The site on this target, a pentapeptide repeat-containing protein from Streptomyces, poses a problem of mixed chemistry. Its strands and loops present many serines, threonines and glycines, interspersed with leucines, a tryptophan and a few charges. A binder must cover the nonpolar patches while finding partners for the polar groups it buries.

Target sequence: MNTRWPRAFSRVIVTAALSSALSSALLTGCGENRHGRSCSGHAGRDLSGRAVAGADLWQKKLRCVNLEGSTLTGLVSEANLRRGNLYRARLAGASLENVDLRDADLRRADLTSATLSQVDLRGADLSGAVLGKGLLTDVSLDGARLTGADLRAADLTHVGLASADLSGADLGGATLSDSDLRGARLRKADVSTTSWENVVCPDGSRSGARVSCADHPARAAARTPDQLPVSPVALPDSSGEGSRASRCACSRPFR

Starting design, a 63-residue helical minibinder: MFYSEKFFELAKQLEELKGKKDPAKYEDLAIRIAEARDKGQISKEEHLELFRELHKAFKEAMQ

Structure prediction before any mutation:
């Protein structure tokens, strides 16, 4: 009797569950959900809810793939999953190398004990994701959202977290080495037992053997010379890189 | 270098796997390596070495 493993290619009737509900109305909405937003309902392949062998993704270009609630096992190499939907995907123990996950939705994904090397997660949404006991090496999380993420006992080496939002994250027992948190938000994060080794703290200072980044939060943005009465929303021109940020700015008529 | 006994066991499994075009075996070994790390049977450095060699072996086999 062979051990029962979910077949990596078990057929599942794939449905386009990510329909046009993400249509133009959502594109003009006021929500702050631009991080990790998957593509529209005309997006890539639908692999949602399936057991997916990571090796089947090798060198695949799967921008906008729907992996919502899928189980992704084994090793994933050289995959392009940019803007993919991995909401509540299960990647526990998975091994990712040279994977593009920029702007992907990984909210509440399970990455427990996952190993990531040379993974690009810039702008991804990992809010509520579980990365406990994870091993991250040469990973970029610059500008990512990790609000409420579980990073307990994770080991982060050569990790970019510049301007990442770690508000409410749990880094208890985590180790960060040779990593960059300049401008990162740590409000209400648990870093009380976090080890810091050669880390650029949110305020730009560098951690030492006895210096944690807990005491070096990012400084509040200084007021600019173009003083607005109540907001620093100087008109960085209507065309500023705001196409992604402007989805949140439907209430900002004076920009 | 101070390698654990578990590291040598996993490294041997990796050597026996090289050249085989069976993706499931590479995936199974990736899982065993992660479990050994979780159980404290291999160090972070041992884990990363096995990780790099496993991915290299997989890519070479699947070319």
């Amino acid at each position: 009797m062979n051990t029962r493993w979910p077949r990596a290619f078990s057929r599942v009737i794939v449905t386009a569950a990510l329909s046009s509900a993400l249509s133009s109305a959502l594109l003009t909405g006021c929500g702050e959900n631009r991080h990790g937003r998957s593509c529209s309902g005309h997006a890539g392949r639908d692999l949602s809810g399936r057991a997916v062998a990571g090796a089947d993704l090798w060198q695949k270009k799967l921008r906008c793939v729907n992996l919502e609630g899928s189980t992704l096992t084994g090793l994933v190499s050289e995959a392009n999953l940019r803007r993919g939907n991995l909401y509540r995907a299960r990647l526990a123990g998975a091994s990712l190398e040279n994977v593009d996950l920029r702007d992907a939705d990984l909210r509440r994904a399970d990455l427990t004990s996952a190993t990531l090397s040379q993974v690009d997660l810039r702008g991804a949404d990992l809010s509520g994701a579980v990365l406990g006991k994870g091993l991250l090496t040469d990973v970029s999380l610059d500008g990512a959202r990790l609000t409420g993420a579980d990073l307990r006992a994770a080991d982060l080496t050569h990790v970019g977290l510049a301007s990442a939002d770690l508000s409410g994250a749990d880094l208890g027992g985590a180790t960060l080495s040779d990593s960059d948190l300049r401008g990162a938000r740590l409000r209400k994060a648990d870093v009380s037992t976090t080890s810091w080794e050669n880390v650029v703290c949110p305020d730009g200072s560098r951690s030492g053997a006895r210096v944690s980044c807990a005491d070096h939060p990012a400084r509040a943005a200084a007021r600019t010379p173009d003083q607005l009465p109540v907001s620093p929303v100087a008109l960085p021109d209507s065309s500023g890189e705001g196409s992604r940020a402007s989805r949140c700015a439907c209430s900002r008529p004076f920009r | 270098m101070f390698y654990s006994e578990k590291f040598f066991e996993l490294a041997k499994q990796l050597e026996e796997l090289k050249g085989k075009k069976d993706p499931a075996k590479y995936e199974d070994l990736a899982i065993r390596i992660a479990e050994a790390r979780d159980k404290g049977q291999i160090s972070k450095e041992e884990h990363l070495e096995l990780f790099r060699e496993l991915h290299k072996a997989f890519k070479e086999a699947m070319q």

The binder meets the site with its second and third helices. Each step makes one or more replacements in the baseline, the best design so far. All structures and binding effects here are computed, not measured, and may be mistaken.

## Step 1: E27A

Binder E27, in helix 2, rests on target A53, A55 and G74 and hydrogen-bonds to the A55 backbone. Where E27A is made, predicted affinity is roughly preserved. Alanine only grazes target G74 and L75, but the binder shifts and its A11, L14 and E15 reach target W5, perhaps offsetting the loss. The baseline stays.

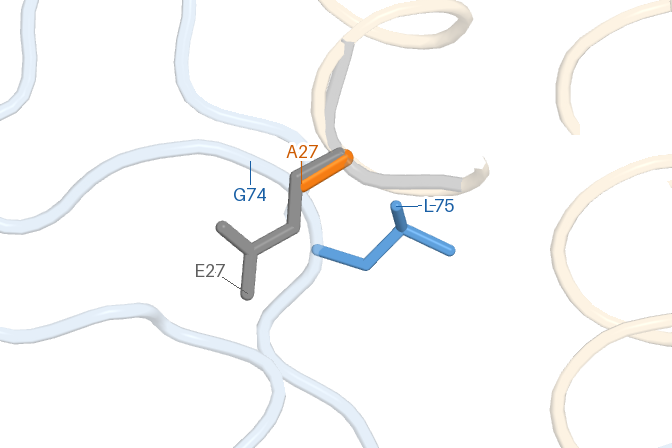
E27A near target G74 and L75, with the old binder laid onto the new pose; old side chains are gray, new ones orange and target residues blue. Only one of the repeated predictions is pictured each time, with dashes for its possible hydrogen bonds; the text follows the consensus of the predictions, so the two can differ.

## Step 2: K44E

Binder K44, in helix 3, lies against target L135, forms a salt bridge with D155 and hydrogen-bonds to T157. The K44E variant is predicted to be the weaker binder and is dropped. No reliable pose emerges, but repulsion between glutamate and target D155 is a likely cause.

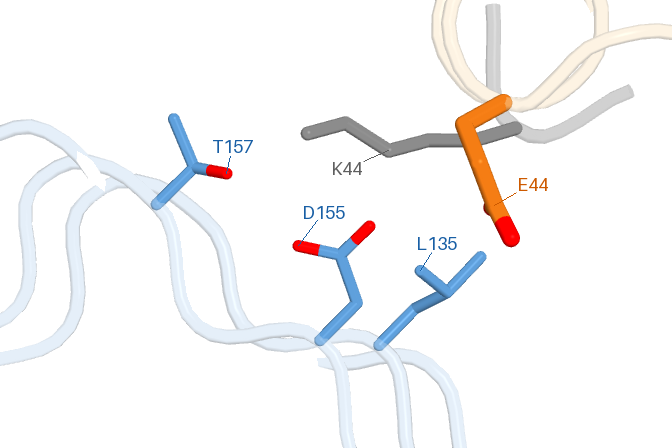
K44E with target L135, D155 and T157.

## Step 3: H47N

Binder H47, in helix 3, hydrogen-bonds to target T115 and presses against T115 and L135. With H47N, the target is expected to find a tighter partner. Asparagine keeps the hydrogen bond and the L135 contact. Binder A30 and A34 now reach target G74 and G93, although binder F51 loses some packing. The smaller side chain may let helix 2 settle closer. H47N joins the baseline.

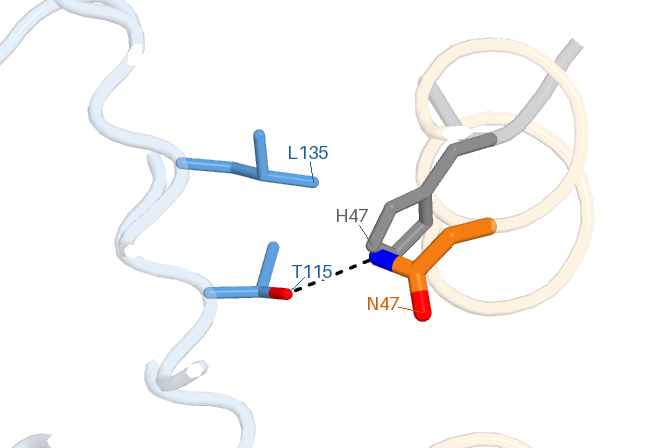
H47N with target T115 and L135.

## Step 4: F51N

Binder F51, in helix 3, covers target S95 and T115. Where F51N is made, computed affinity holds about level. Asparagine hydrogen-bonds to S95, which plausibly compensates for the ring's packing. The baseline keeps F51.

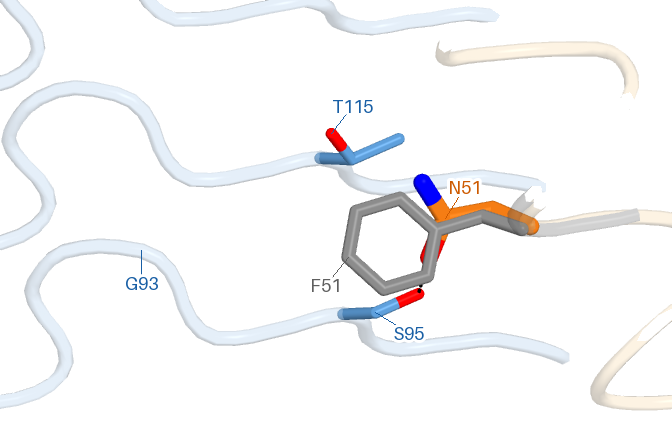
F51N with target G93, S95 and T115.

## Step 5: I31V

Binder I31, in helix 2, just brushes target T73 and G74. The I31V variant is modelled as neither clearly stronger nor weaker. Valine makes no lasting contact, so there was probably little to lose here. I31 stays.

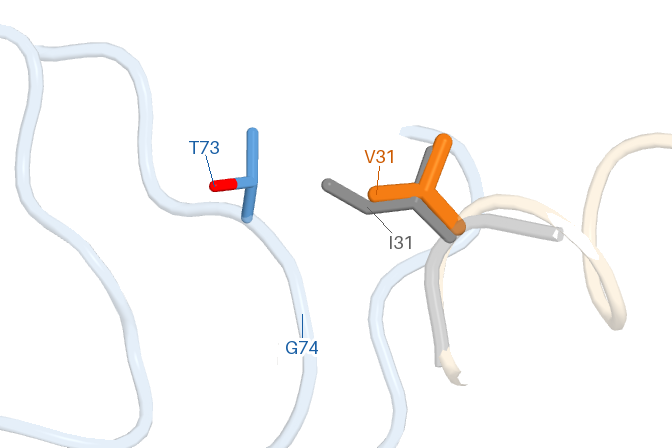
I31V with target T73 and G74.

## Step 6: P23L

Binder P23, in helix 2, lightly touches target A55. If P23L is introduced, the target is predicted to find a far looser partner. Leucine also only skims A55, while binder E27 loses hydrogen bonds to target T73 and the G74 backbone. Extra bulk may unsettle this end of the helix. The replacement is discarded.

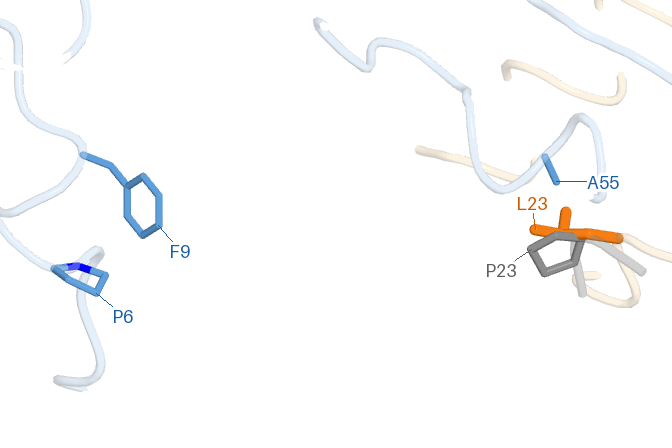
P23L with target P6, F9 and A55.

## Step 7: M62A

Binder M62, near the end of helix 3, leans on target W58. Where M62A is made, predicted affinity falls sharply. Alanine still touches W58 and also meets target W5, so the contacts alone do not explain the drop. A methyl group probably covers the tryptophan ring less well than a long, flexible methionine. M62 stays.

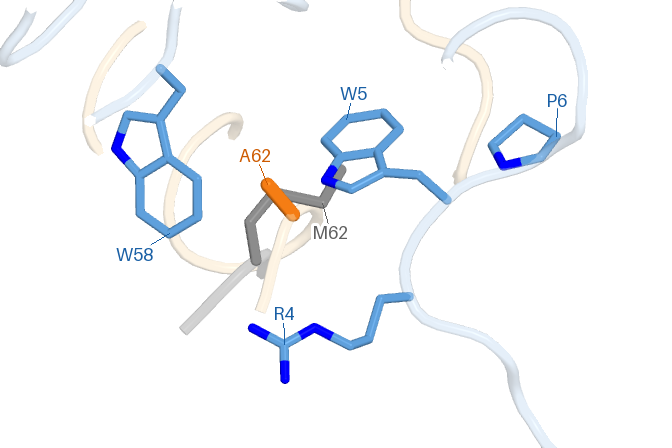
M62A with target R4, W5, P6 and W58.

## Step 8: P23V/A34L/Q63S

In helix 2, binder P23 grazes target A55 and binder A34 rests on target G93; the binder's terminal Q63 brushes target W58. The P23V/A34L/Q63S variant is computed to be much the weaker binder. Valine packs against A55, leucine adds target S113, and serine still skims W58, but binder E27 loses its hold on target A53, G54 and T73. Added bulk in helix 2 may be responsible, though no single replacement can be blamed. None is kept.

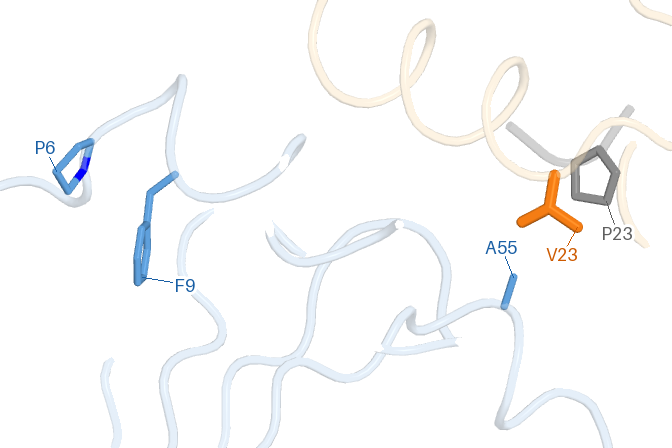
P23V with target P6, F9 and A55.

## Step 9: F51E

This step returns to binder F51, over target S95 and T115. With F51E, the target is expected to find a much looser partner. Glutamate hydrogen-bonds to S95 and touches T115, but the pose moves. Since neutral asparagine is tolerated, the likely cost is a partly buried negative charge near target E97. The baseline is unchanged.

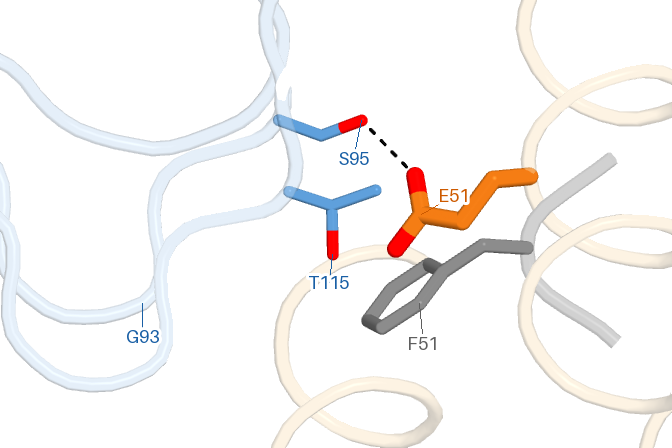
F51E with target G93, S95 and T115.

## Step 10: E27N

Binder E27 now touches target A53 and G74 and hydrogen-bonds to T73 and the backbone of G54, A55, G74 and L75. Where E27N is made, predicted affinity climbs. In a shifted pose, asparagine bonds to the backbone of target G54, A55, T73 and L75, and binder I31 settles onto T73. A short amide both donates and accepts hydrogen bonds, so it probably suits this backbone better than a carboxylate or alanine's methyl group. E27N is carried forward.

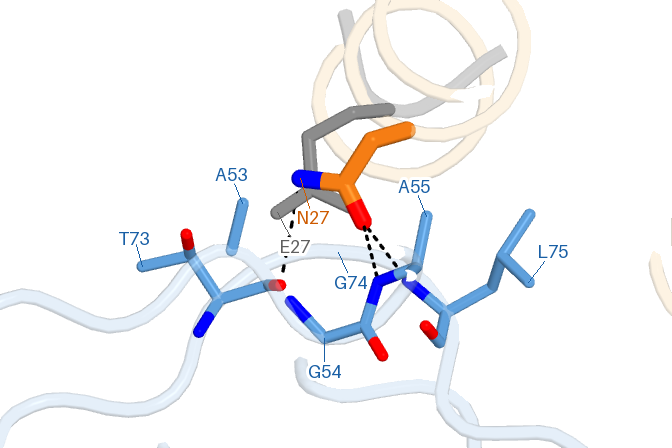
E27N with target A53, G54, A55, T73, G74 and L75.

## Step 11: Y26F

Binder Y26, in helix 2, makes glancing contact with target L75. The Y26F variant is predicted to bind about as well as the baseline. The pose shifts, but phenylalanine's contact is equally faint, suggesting that the hydroxyl contributes little. Y26 remains.

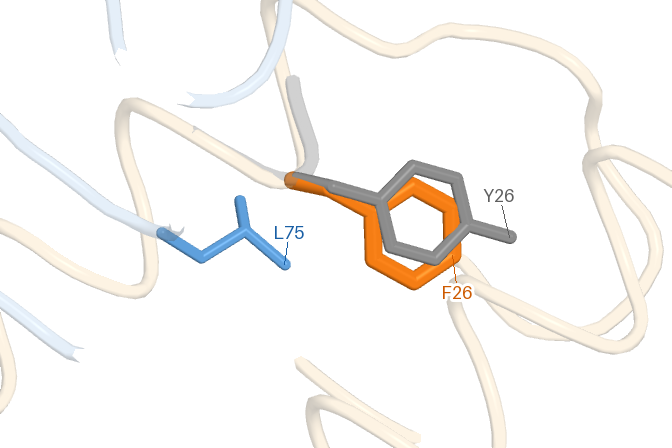
Y26F with target L75.

## Step 12: R52S

Binder R52, in helix 3, has no consistent contact with the target. If R52S is introduced, the target is expected to find an essentially unchanged partner. The pose moves, but serine makes no lasting contact either, which likely explains the indifference. The baseline stands.

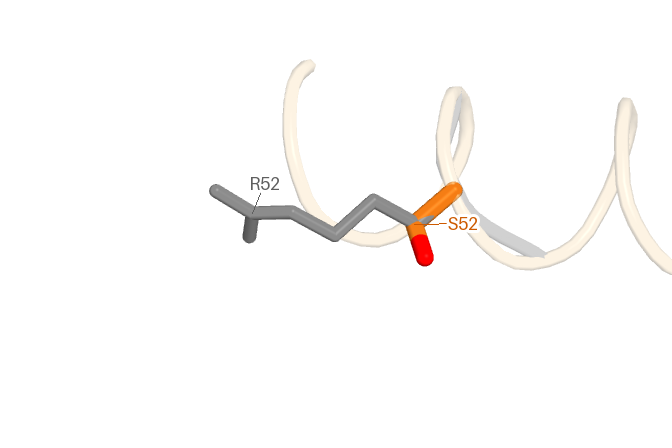
R52S, with the old binder laid onto the new pose and no target residue close enough to draw.

## Step 13: F2N/P23A/Y26F

Binder F2, in the opening loop, has no steady target contact, while binder P23 and Y26 graze target A55 and L75. Where F2N/P23A/Y26F is made, computed affinity rises. The new residues touch no more than the old, but the pose shifts and binder H55 gains a hydrogen bond to target E97. The benefit therefore seems indirect and cannot be assigned to one replacement. All three enter the baseline.

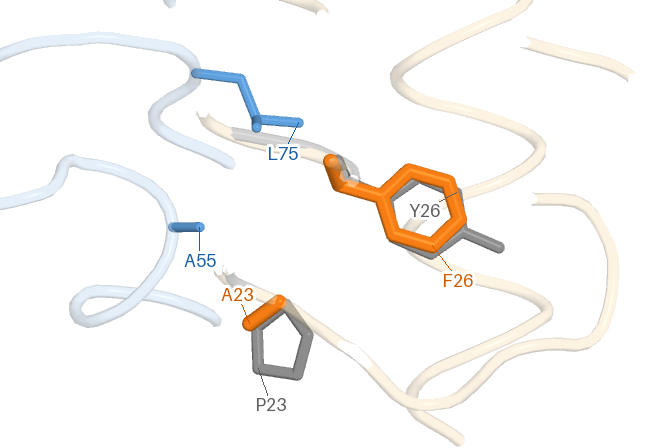
Y26F and P23A with target A55 and L75.

## Step 14: K12E/A23P/F26Y

Binder K12, in helix 1, makes no regular target contact; binder A23 and F26 skim target A55 and L75. The K12E/A23P/F26Y variant is modelled as the weaker binder. Contacts at these positions hardly change, but binder H55 loses target S77 and its bond to E97, and binder N27 loses packing on target L75. This hints that the A23 and F26 pairing helps, though K12E clouds the comparison. The variant is set aside.

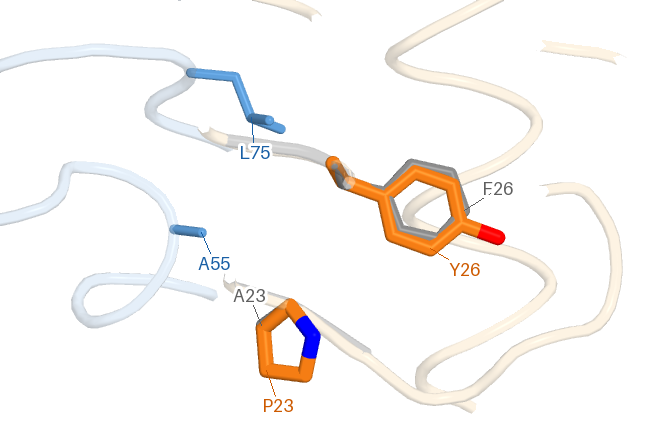
A23P and F26Y near target A55 and L75, with the old binder laid onto the new pose.

## Step 15: F51N

In the current baseline, binder F51 still covers target S95 and T115. With F51N, the target is predicted to find much the same partner. Asparagine bonds to S95 and touches T115, and binder H55 gains a bond to the S95 backbone. Polar contacts again appear to substitute for the ring. F51 is retained.

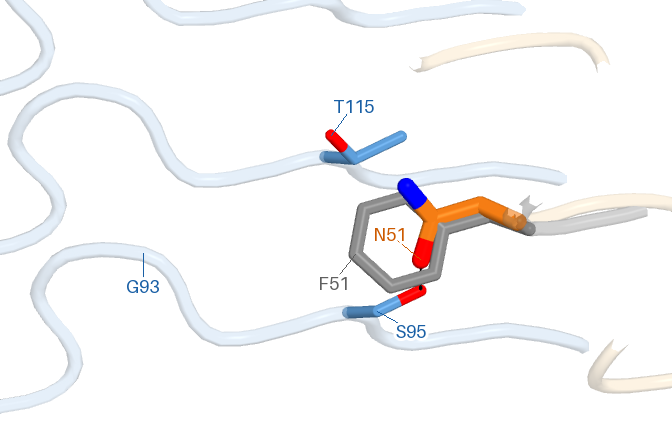
F51N with target G93, S95 and T115.

## Step 16: K44Y

Binder K44 lies on target L135 and pairs with D155. Where K44Y is made, predicted affinity slips. Tyrosine touches both but cannot form the salt bridge. Together with K44E, this suggests that the positive charge matters. K44 stays.

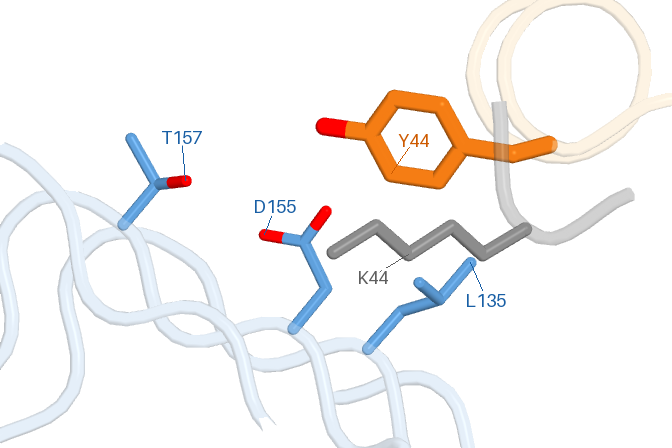
K44Y with target L135, D155 and T157.

## Step 17: N27Q/I31V/R37A

In helix 2, binder N27 bonds to the backbone of target G54, A55, T73 and L75, and binder I31 rests on T73. Binder R37 bonds to the backbone of target K133 and touches L135. The N27Q/I31V/R37A variant is computed to be the weaker binder. Glutamine keeps most bonds but loses target G74 and L75, valine only brushes G74, and alanine makes no lasting contact. Any of these losses could contribute, and none of the replacements is adopted.

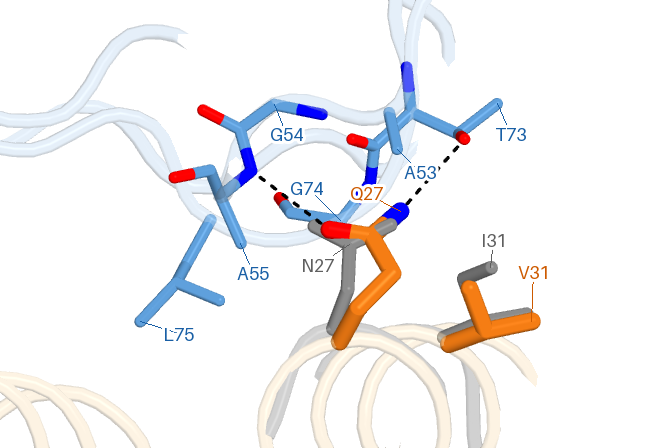
N27Q and I31V with target A53, G54, A55, T73, G74 and L75.

## Step 18: F51I

Binder F51 sits over target S95 and T115. If F51I is introduced, the target is expected to find a looser partner. Isoleucine touches S95 but not T115, and binder N27, R37 and H55 each lose some packing. Its branched side chain probably offers neither the ring's flat coverage nor asparagine's hydrogen bond. The baseline is kept.

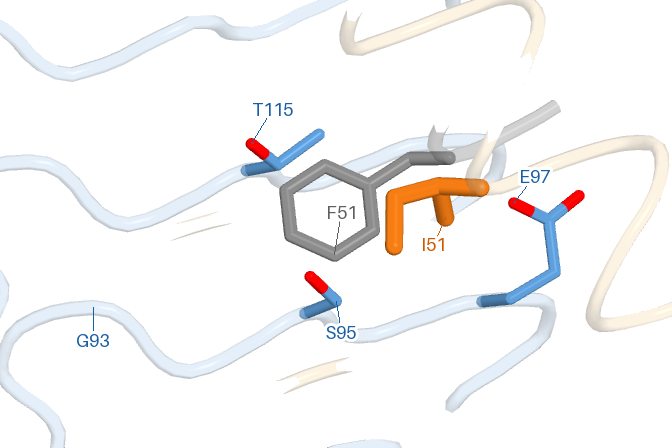
F51I with target G93, S95, E97 and T115.

## What this target wants

The best design comes from step 13 and carries F2N/P23A/Y26F/E27N/H47N. It is predicted to bind far better than the start, with a confidently modelled interface.

Final design: MNYSEKFFELAKQLEELKGKKDAAKFNDLAIRIAEARDKGQISKEENLELFRELHKAFKEAMQ

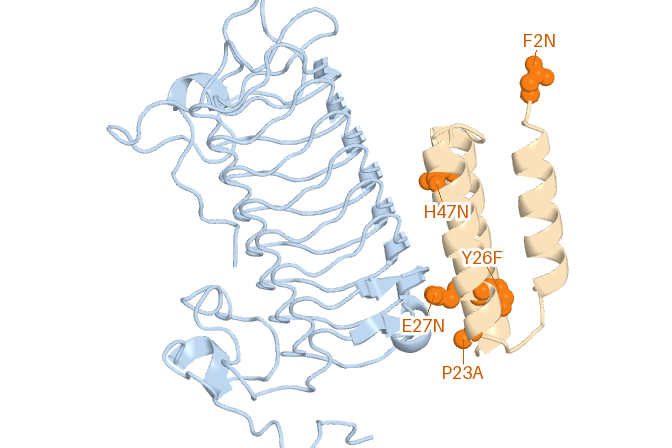
The final complex, with the target pale blue, the binder pale orange and side chains that differ from the start as orange spheres.

The predictions favor short, neutral amides at two binder positions: N27 against the target backbone around G54, A55, T73 and L75, and N47 beside target T115. They also favor a positive charge at binder position 44, facing target D155, and methionine over alanine at 62, against target W58. Binder position 51 accepts phenylalanine or asparagine over target S95 and T115.

Binder H55, F58 and K59 complete the modelled interface around target L75, W58 and E97, as do binder R37 and L48 at target L135, although none was varied alone. Binder position 23 seems best kept small, while position 52 tolerates serine.

The predictions disfavor glutamate at binder positions 44 and 51, tyrosine at 44, isoleucine at 51, leucine at 23 and alanine at 62. Overall, they favor matching the target's polar groups closely while keeping its tryptophan covered.